User: The target is an acyl carrier protein from Streptomyces.

Target sequence: MNDTTTTLDRLIAVVEALDPQLADADPDATYQALGLDSLTLTEISMRIESDFEVPVDDTEITEEFSLRSTARLVDDKLAHRTKEQ

Starting antibody Fv, with heavy (HC) and light (LC) chains each numbered sequentially: VH: DVQLQESGPSLVKPSQTLSLTCSVTGDSITNRIWSWIRKFPGNRLEYMGYVMHKGKTYYNPSLKSRISITRDTSKNQYYLDLNSVTTEDTATYYCANVSGRYWGQGTLVTVSA VL: DIVLTQSPATLSVTPGNSVSLSCRASQSIGTSLHWYQQKSHESPRLLIKAASIRLSGIPSRFSGSGSGTDFTLSINSVETEDFGMYFCQQVKEDPRTFGGGTKLEIK

The predicted pose of the binder on its target:
């Protein structure tokens, strides 16, 4: 049985470990609207760096991001890694 | 399922160093930002500081010369050291994650001669 | 440091009645405010984050409102289990600071 997982689905699983309420959040809502502060955003960056194995600077993911725009950032980082092989 | 538990002495003499341990289960301490908070008699809460990824720390300026927060990832523990204590450091000490979702039970430390 | 002033210091209420607790910040903090409950011999319990977002498992009788400098925690139809201390915390900047608390007690 084949199972395909998008970056957004993987990201939701990652952030659910930090805050279970994020699993059901609107993926287009900003982190500010979801009530995340700067230290929580740093925790998200830490988990993304670890789980997706891409570098994420502390300041790249801001309150204006959403789960979907974060997934796009991760996809861009993964695509650049592949192109520069 | 994340659980925190403080441990350490309940009585410390003035001028000594107060040393506490927070033991964490249910997650690796490298995955979150961890803090120390204390509650004085009279219900005043003070945020003491935190340790973040790669061991980077923040300390409340009111404590900066006296406070150290460290961690041991192999034991999944982080620590508070508060130097040169006085009776004004008598408080209940809590470990907590930075979001405030998970707290230890608190440990009362009395500073007295 | 951002100072948070909570009022009243003590609030006496008969179960079933509704109350509002005030938290005022010394400067604007947007919505970067949390509310905690602490009962005797217990650790603080996070109720509301970001001024108005109730955590999962917190009864719907608790609600938070406000932005900028003026914030309110409302408890609709107080239950006997609600008595204890309530603290606000600003998370806009370091050092994170707490209000002095409001004691909610039985009338």
């Amino acid at each position: 049985m084949n199972d395909t997982t998008t970056t957004l689905d993987r990201l939701i699983a990652v952030v659910e470990a930090l805050d279970p309420q994020l699993a059901d959040a609107d993926p287009d809502a900003t982190y500010q609207a979801l009530g995340l502060d700067s230290l929580t955003l740093t925790e998200i960056s830490m988990r993304i760096e670890s789980d997706f194995e891409v570098p994420v600077d502390d300041t790249e993911i801001t309150e204006e991001f959403s789960l979907r725009s974060t997934a796009r950032l991760v996809d861009d980082k993964l695509a650049h890694r592949t192109k520069e092989q | 399922d994340v659980q925190l538990q403080e441990s350490g002495p309940s009585l410390v003499k003035p001028s000594q160093t107060l040393s506490l341990t927070c033991s964490v289960t249910g997650d690796s301490i490298t995955n979150r930002i961890w803090s120390w908070i204390r509650k004085f008699p009279g219900n005043r809460l003070e945020y003491m500081g935190y340790v973040m990824h790669k061991g980077k720390t923040y300390y409340n300026p009111s404590l900066k010369s006296r406070i150290s927060i460290t961690r041991d990832t192999s034991k999944n523990q982080y620590y508070l050291d508060l130097n040169s204590v006085t009776t004004e450091d008598t408080a209940t000490y809590y470990c907590a994650n930075v979001s405030g979702r998970y707290w230890g039970q608190g440990t009362l430390v009395t500073v007295s001669a | 440091d951002i100072v948070l002033t909570q009022s009243p210091a003590t609030l006496s209420v008969t179960p079933g009645n509704s109350v509002s607790l005030s938290c005022r910040a010394s400067q604007s903090i947007g919505t970067s405010l949390h509310w905690y409950q602490q009962k005797s011999h217990e650790s603080p319990r996070l109720l509301i984050k970001a001024a108005s977002i109730r955590l999962s498992g917190i009864p719907s009788r608790f609600s938070g409102s406000g932005s900028g400098t003026d914030f309110t925690l409302s408890i609709n139809s107080v239950e006997t289990e609600d008595f204890g201390m309530y603290f606000c915390q600003q998370v806009k900047e370091d050092p994170r600071t707490f209000g002095g608390g409001t004691k909610l007690e039985i009338k």

Advisor: All structures and outcomes here come from computed predictions of the interface, not from measurements of binding.

User: The first trial combines HC R101→Y and LC L55→I. What do they do?

Advisor: R101 forms a salt bridge with target D19 and rests against P20, while L55 only grazes target Q21. The pair scores above the start and becomes the incumbent. Y101 hydrogen-bonds to D19 and Q21 and packs against D19 and P20; I55 remains peripheral. A ring with a hydroxyl plausibly suits this polar patch, though neither mutation is isolated.

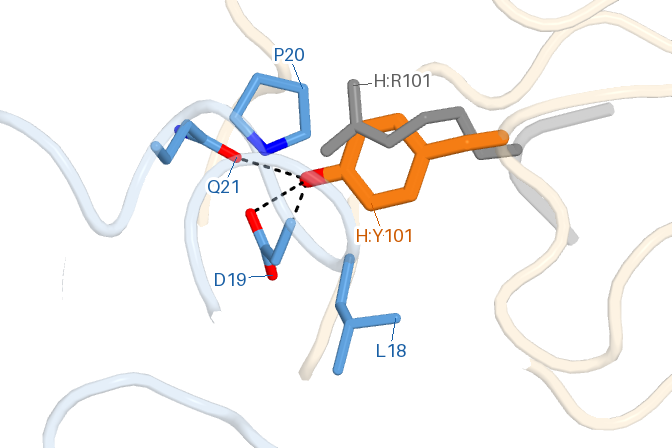
HC R101→Y beside target D19, P20 and Q21, with the old side chain gray, the new one orange and the target's residues blue. Here and below, any dashes link polar atoms that lie close in one sampled model; some don't hold up in repeat predictions, and the text doesn't count them.

User: What about HC R32→G?

Advisor: R32 hydrogen-bonds to the backbone of target A17 and touches L18, but sits near the like charge of target R47. Glycine scores far above the incumbent and is carried forward. It makes little contact itself, yet HC V2 and D27 now reach A17, and HC N31 hydrogen-bonds to target S50. Removing bulk and repulsion probably lets the loop settle closer.

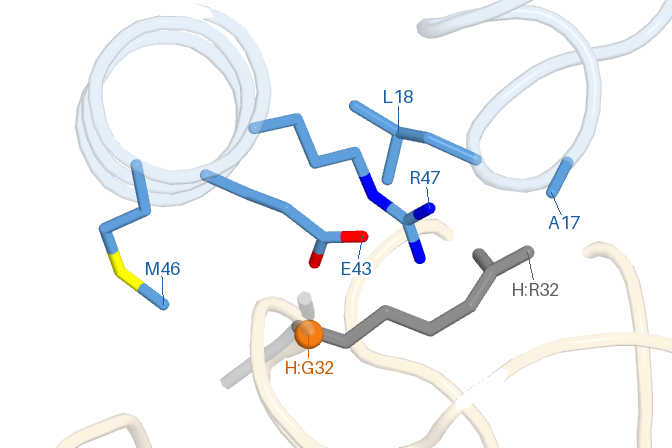
HC R32→G near target A17, L18 and R47.

User: And HC H53→N with LC K49→Q?

Advisor: H53 lies against target M46. K49, a framework residue, makes a salt bridge with target D19 and a hydrogen bond to the L34 backbone. This design is inferior by the score. N53 still touches M46 and Q49 keeps the backbone bond, but the salt bridge goes, as does HC Y101's bond to D19. The lost charge is a suspect, although this pair cannot settle it.

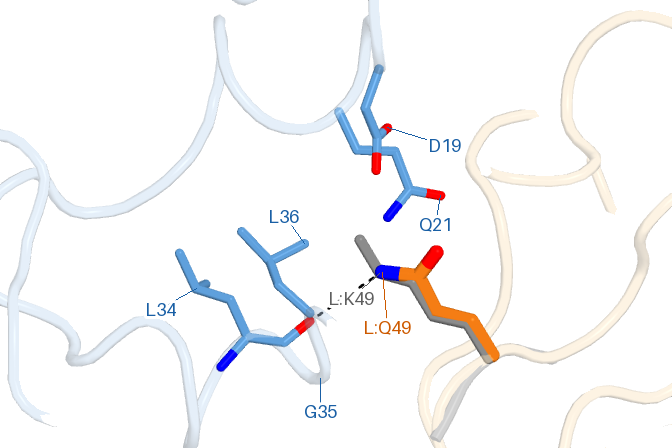
LC K49→Q near target D19 and L34.

User: How does HC N31→S fare alongside LC K49→Q?

Advisor: N31 touches target M46 and R47 and hydrogen-bonds to S50; K49 holds target D19 and L34. The result scores below the incumbent. S31 retains R47 and S50 but loses M46, and Q49 only skims the target. Either loss could contribute.

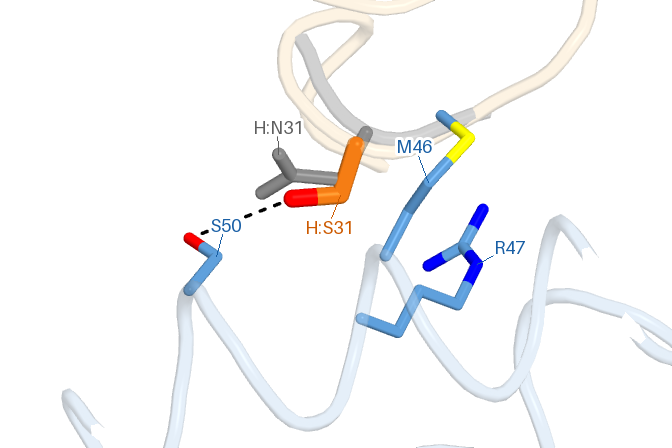
HC N31→S beside target M46, R47 and S50.

User: What does LC K49→Q do alone?

Advisor: It replaces the lysine bridging target D19 and the L34 backbone, and it too scores below the incumbent. Glutamine keeps the backbone bond but has no charge to offer D19. HC Y101 also loses D19, and HC S99 stops packing against target L18, suggesting that the lysine steadies this whole patch. This mutation could account for both preceding setbacks.

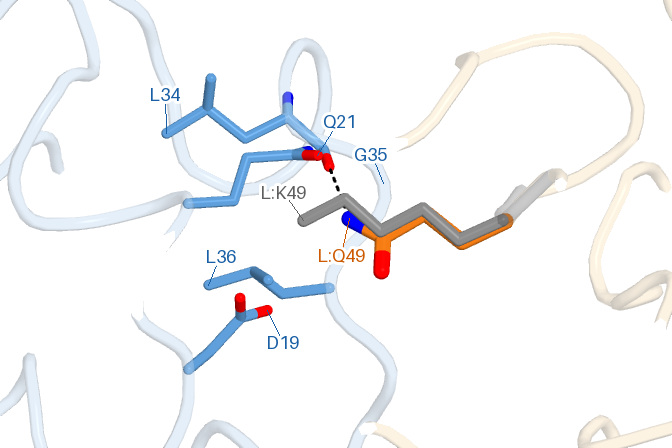
LC K49→Q with target D19, Q21 and L34.

User: What happens with LC I55→E?

Advisor: I55 makes only glancing contact with target Q21. The score is essentially unchanged, so isoleucine stays. E55 brings a like charge near target D19, and HC Y101 loses its bonds to D19 and Q21. However, LC K49 gains a bond to Q21 and HC V98 meets target E43, so gains may offset losses.

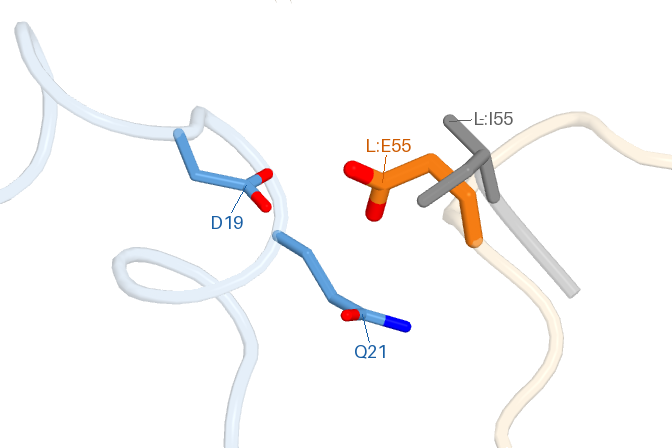
LC I55→E near target D19 and Q21.

User: Suppose HC M52→R accompanies LC K49→Q?

Advisor: M52 packs against target M46, and K49 pairs with target D19. Together the mutations score far below the incumbent. R52 trades M46 for a salt bridge with target D58, HC I33 loses target T42, and Q49 again lacks the D19 bridge. The drop exceeds that of K49→Q alone, so the arginine seems to add a cost despite its new partner.

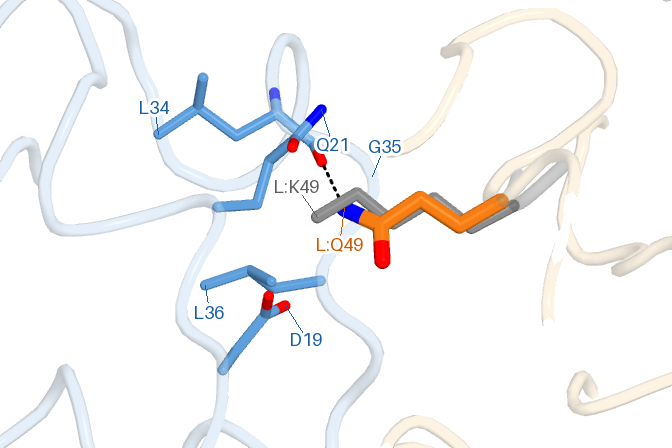
LC K49→Q beside target D19 and L34.

User: And HC T30→D with LC K49→Q?

Advisor: T30 has no consistent contact with the target, whereas K49 has its D19 and L34 bonds. This combination is far inferior by the score. D30 just brushes target M46, and the other losses match those of K49→Q alone. The contacts do not explain the extra penalty.

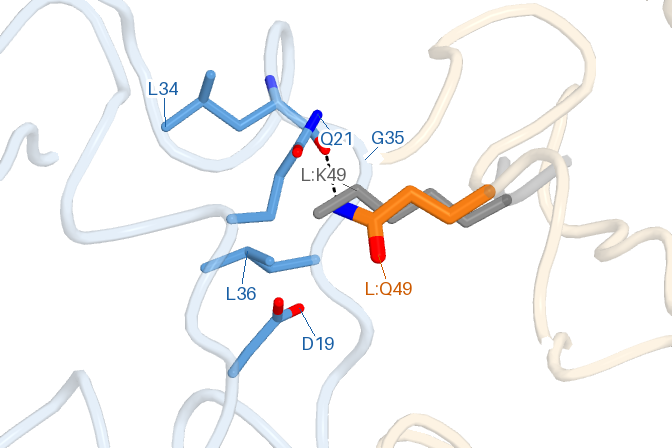
LC K49→Q among target D19, L34 and G35.

User: How does LC K49→S compare?

Advisor: Here serine replaces the long, charged side chain that reaches target D19 and L34. It scores below the incumbent. S49 forms neither bond, and HC Y101 again loses D19. Both neutral replacements give up the salt bridge, which suggests that positive charge matters here.

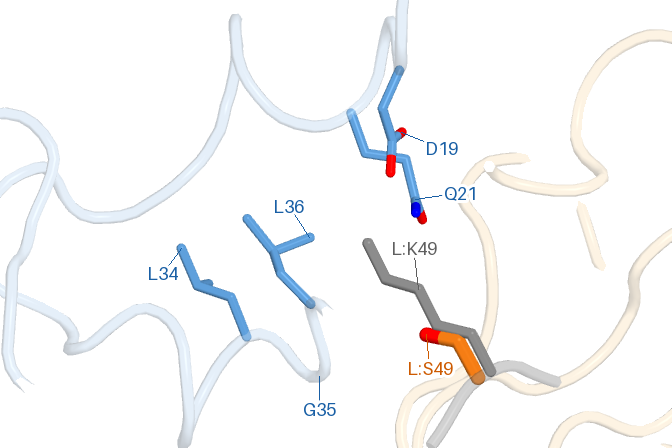
LC K49→S near target D19 and L34.

User: What of HC Y101→R with LC R96→K?

Advisor: Y101 covers target D19, P20 and Q21, while R96 forms a salt bridge with target D37 and packs against L39. The score falls far below the incumbent's. R101 finds no lasting contact, and K96 loses D37 and only grazes L39. Backbone bonds to target L18 and E43 also vanish. Keeping a positive charge at LC 96 does not preserve the bridge here, but with two sites disrupted, the blame cannot be divided.

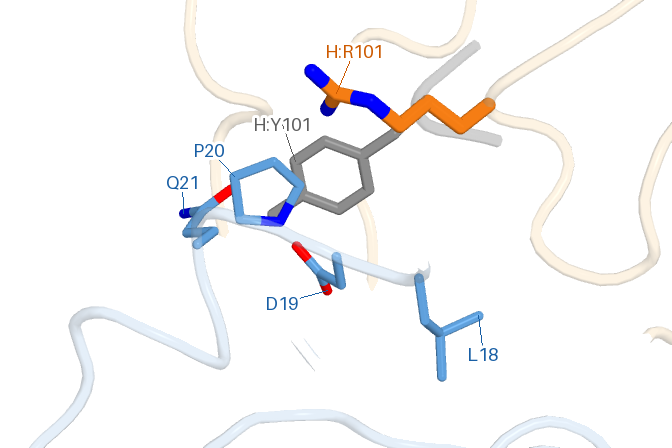
HC Y101→R beside target D19, P20 and Q21.

User: What if HC M52→R is paired with HC H53→N?

Advisor: Both original residues lean on target M46. The pair is inferior by the score. N53 keeps that contact, while R52 again leaves it for target D58, and HC N97 and S99 lose contacts with target L18. An exposed salt bridge may be poor compensation for nonpolar packing.

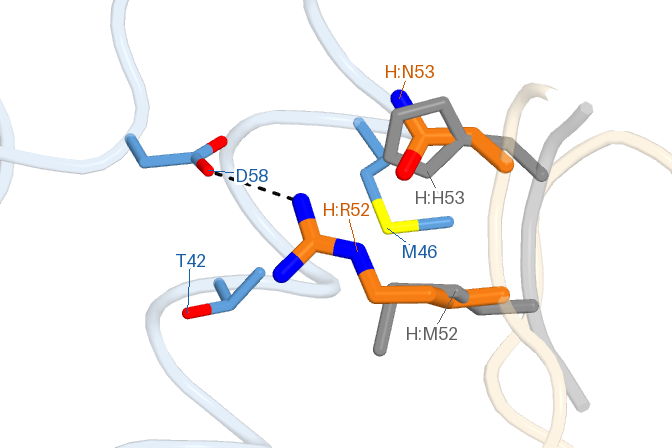
HC M52→R and HC H53→N with target T42, M46 and D58.

User: And HC Y102→M with LC I53→F?

Advisor: Y102 rests on target P20, and I53 on target L34. This variant scores below the incumbent. F53 spreads across target A33, L34 and G35, but M102 only skims P20 and A17, and LC S56 loses target Q21. Losing the ring against proline or crowding the light-chain loop could each be responsible.

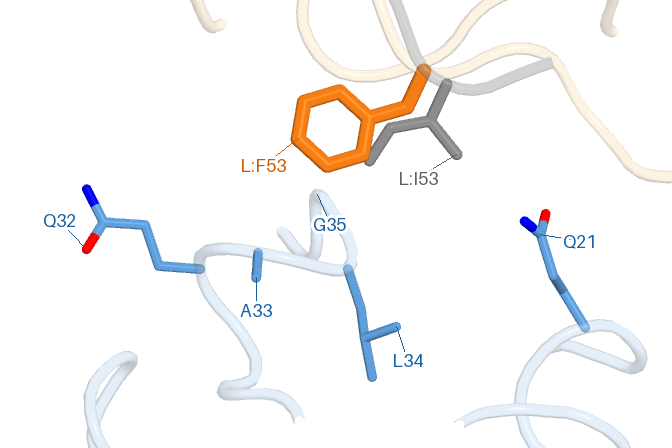
LC I53→F beside target A33, L34 and G35.

User: What does HC H53→N do by itself?

Advisor: H53 contacts target M46. The variant scores about level with the incumbent, which stays. Asparagine also packs against M46, so the ring seems dispensable. That points to LC K49→Q and HC M52→R as the likelier costs in the earlier pairings.

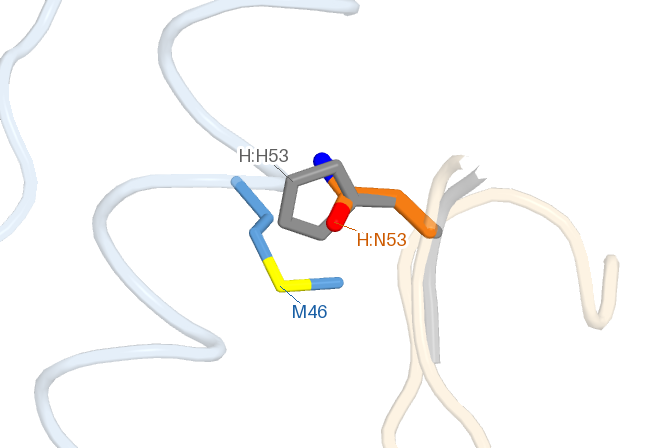
HC H53→N against target M46.

User: How about HC D27→L?

Advisor: D27 touches target A17 and forms a salt bridge with target R47. Leucine is far inferior by the score. It still reaches A17 but cannot pair with R47; HC V2 loses A17, and HC N97 and S99 lose contacts with target L18. The acid probably anchors this side of the interface.

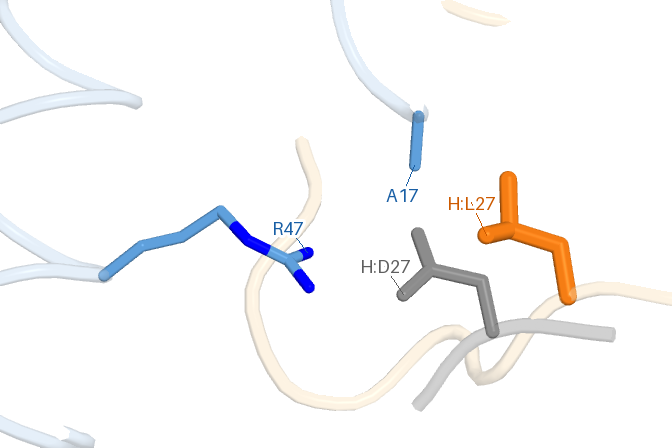
HC D27→L near target A17 and R47.

User: And HC I33→L?

Advisor: I33 nestles among target L39, T42, E43 and M46, with a backbone hydrogen bond to E43. The mutation scores far below the incumbent. Leucine touches the same residues, but the backbone bond disappears, HC M52 loses M46, and HC V2 and D27 lose target A17. Isoleucine's branch close to the backbone may set the loop's fit in a way leucine cannot.

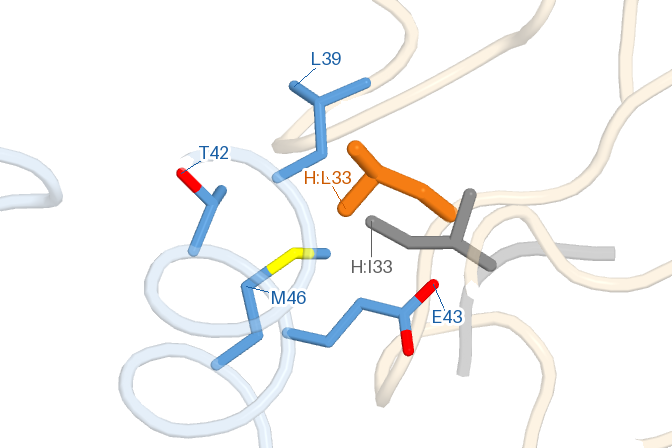
HC I33→L among target L39, T42, E43 and M46.

User: Which design is best overall?

Advisor: The one carrying HC R32→G, HC R101→Y and LC L55→I. It scores far above the start, and its interface is predicted with confidence.

Final sequence: VH: DVQLQESGPSLVKPSQTLSLTCSVTGDSITNGIWSWIRKFPGNRLEYMGYVMHKGKTYYNPSLKSRISITRDTSKNQYYLDLNSVTTEDTATYYCANVSGYYWGQGTLVTVSA VL: DIVLTQSPATLSVTPGNSVSLSCRASQSIGTSLHWYQQKSHESPRLLIKAASIRISGIPSRFSGSGSGTDFTLSINSVETEDFGMYFCQQVKEDPRTFGGGTKLEIK

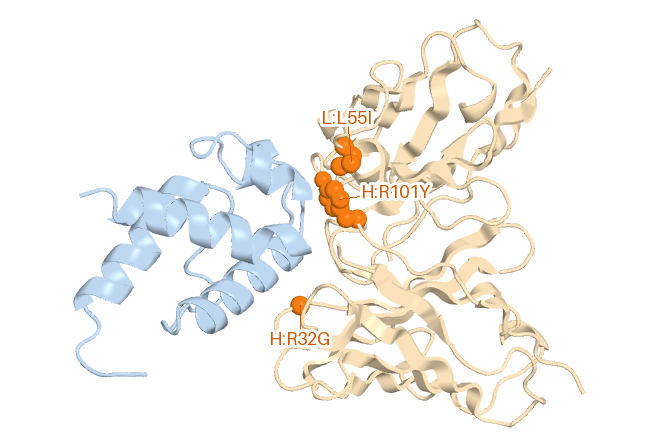
The whole final complex, with the target pale blue, the binder pale orange and side chains that differ from the start as orange spheres.

User: What does this target want from a binder?

Advisor: The predictions favor complementary charges at specific sites: aspartate at HC 27 for target R47, lysine at LC 49 for target D19, and probably arginine at LC 96 for target D37. They favor isoleucine at HC 33 against the target's L39–M46 helix face, with glycine beside it at HC 32. Methionine at HC 52 on target M46, and tyrosines at HC 101 and 102 around target P20, also look useful, though that evidence comes from paired mutations. HC 53 and LC 55 tolerate the alternatives tried.

The predictions argue against a bulky positive residue at HC 32 near target R47, against neutralizing HC 27 or LC 49, and against trading M46 packing for a salt bridge to target D58. Even a conservative swap, such as leucine at HC 33, can spoil the modelled fit.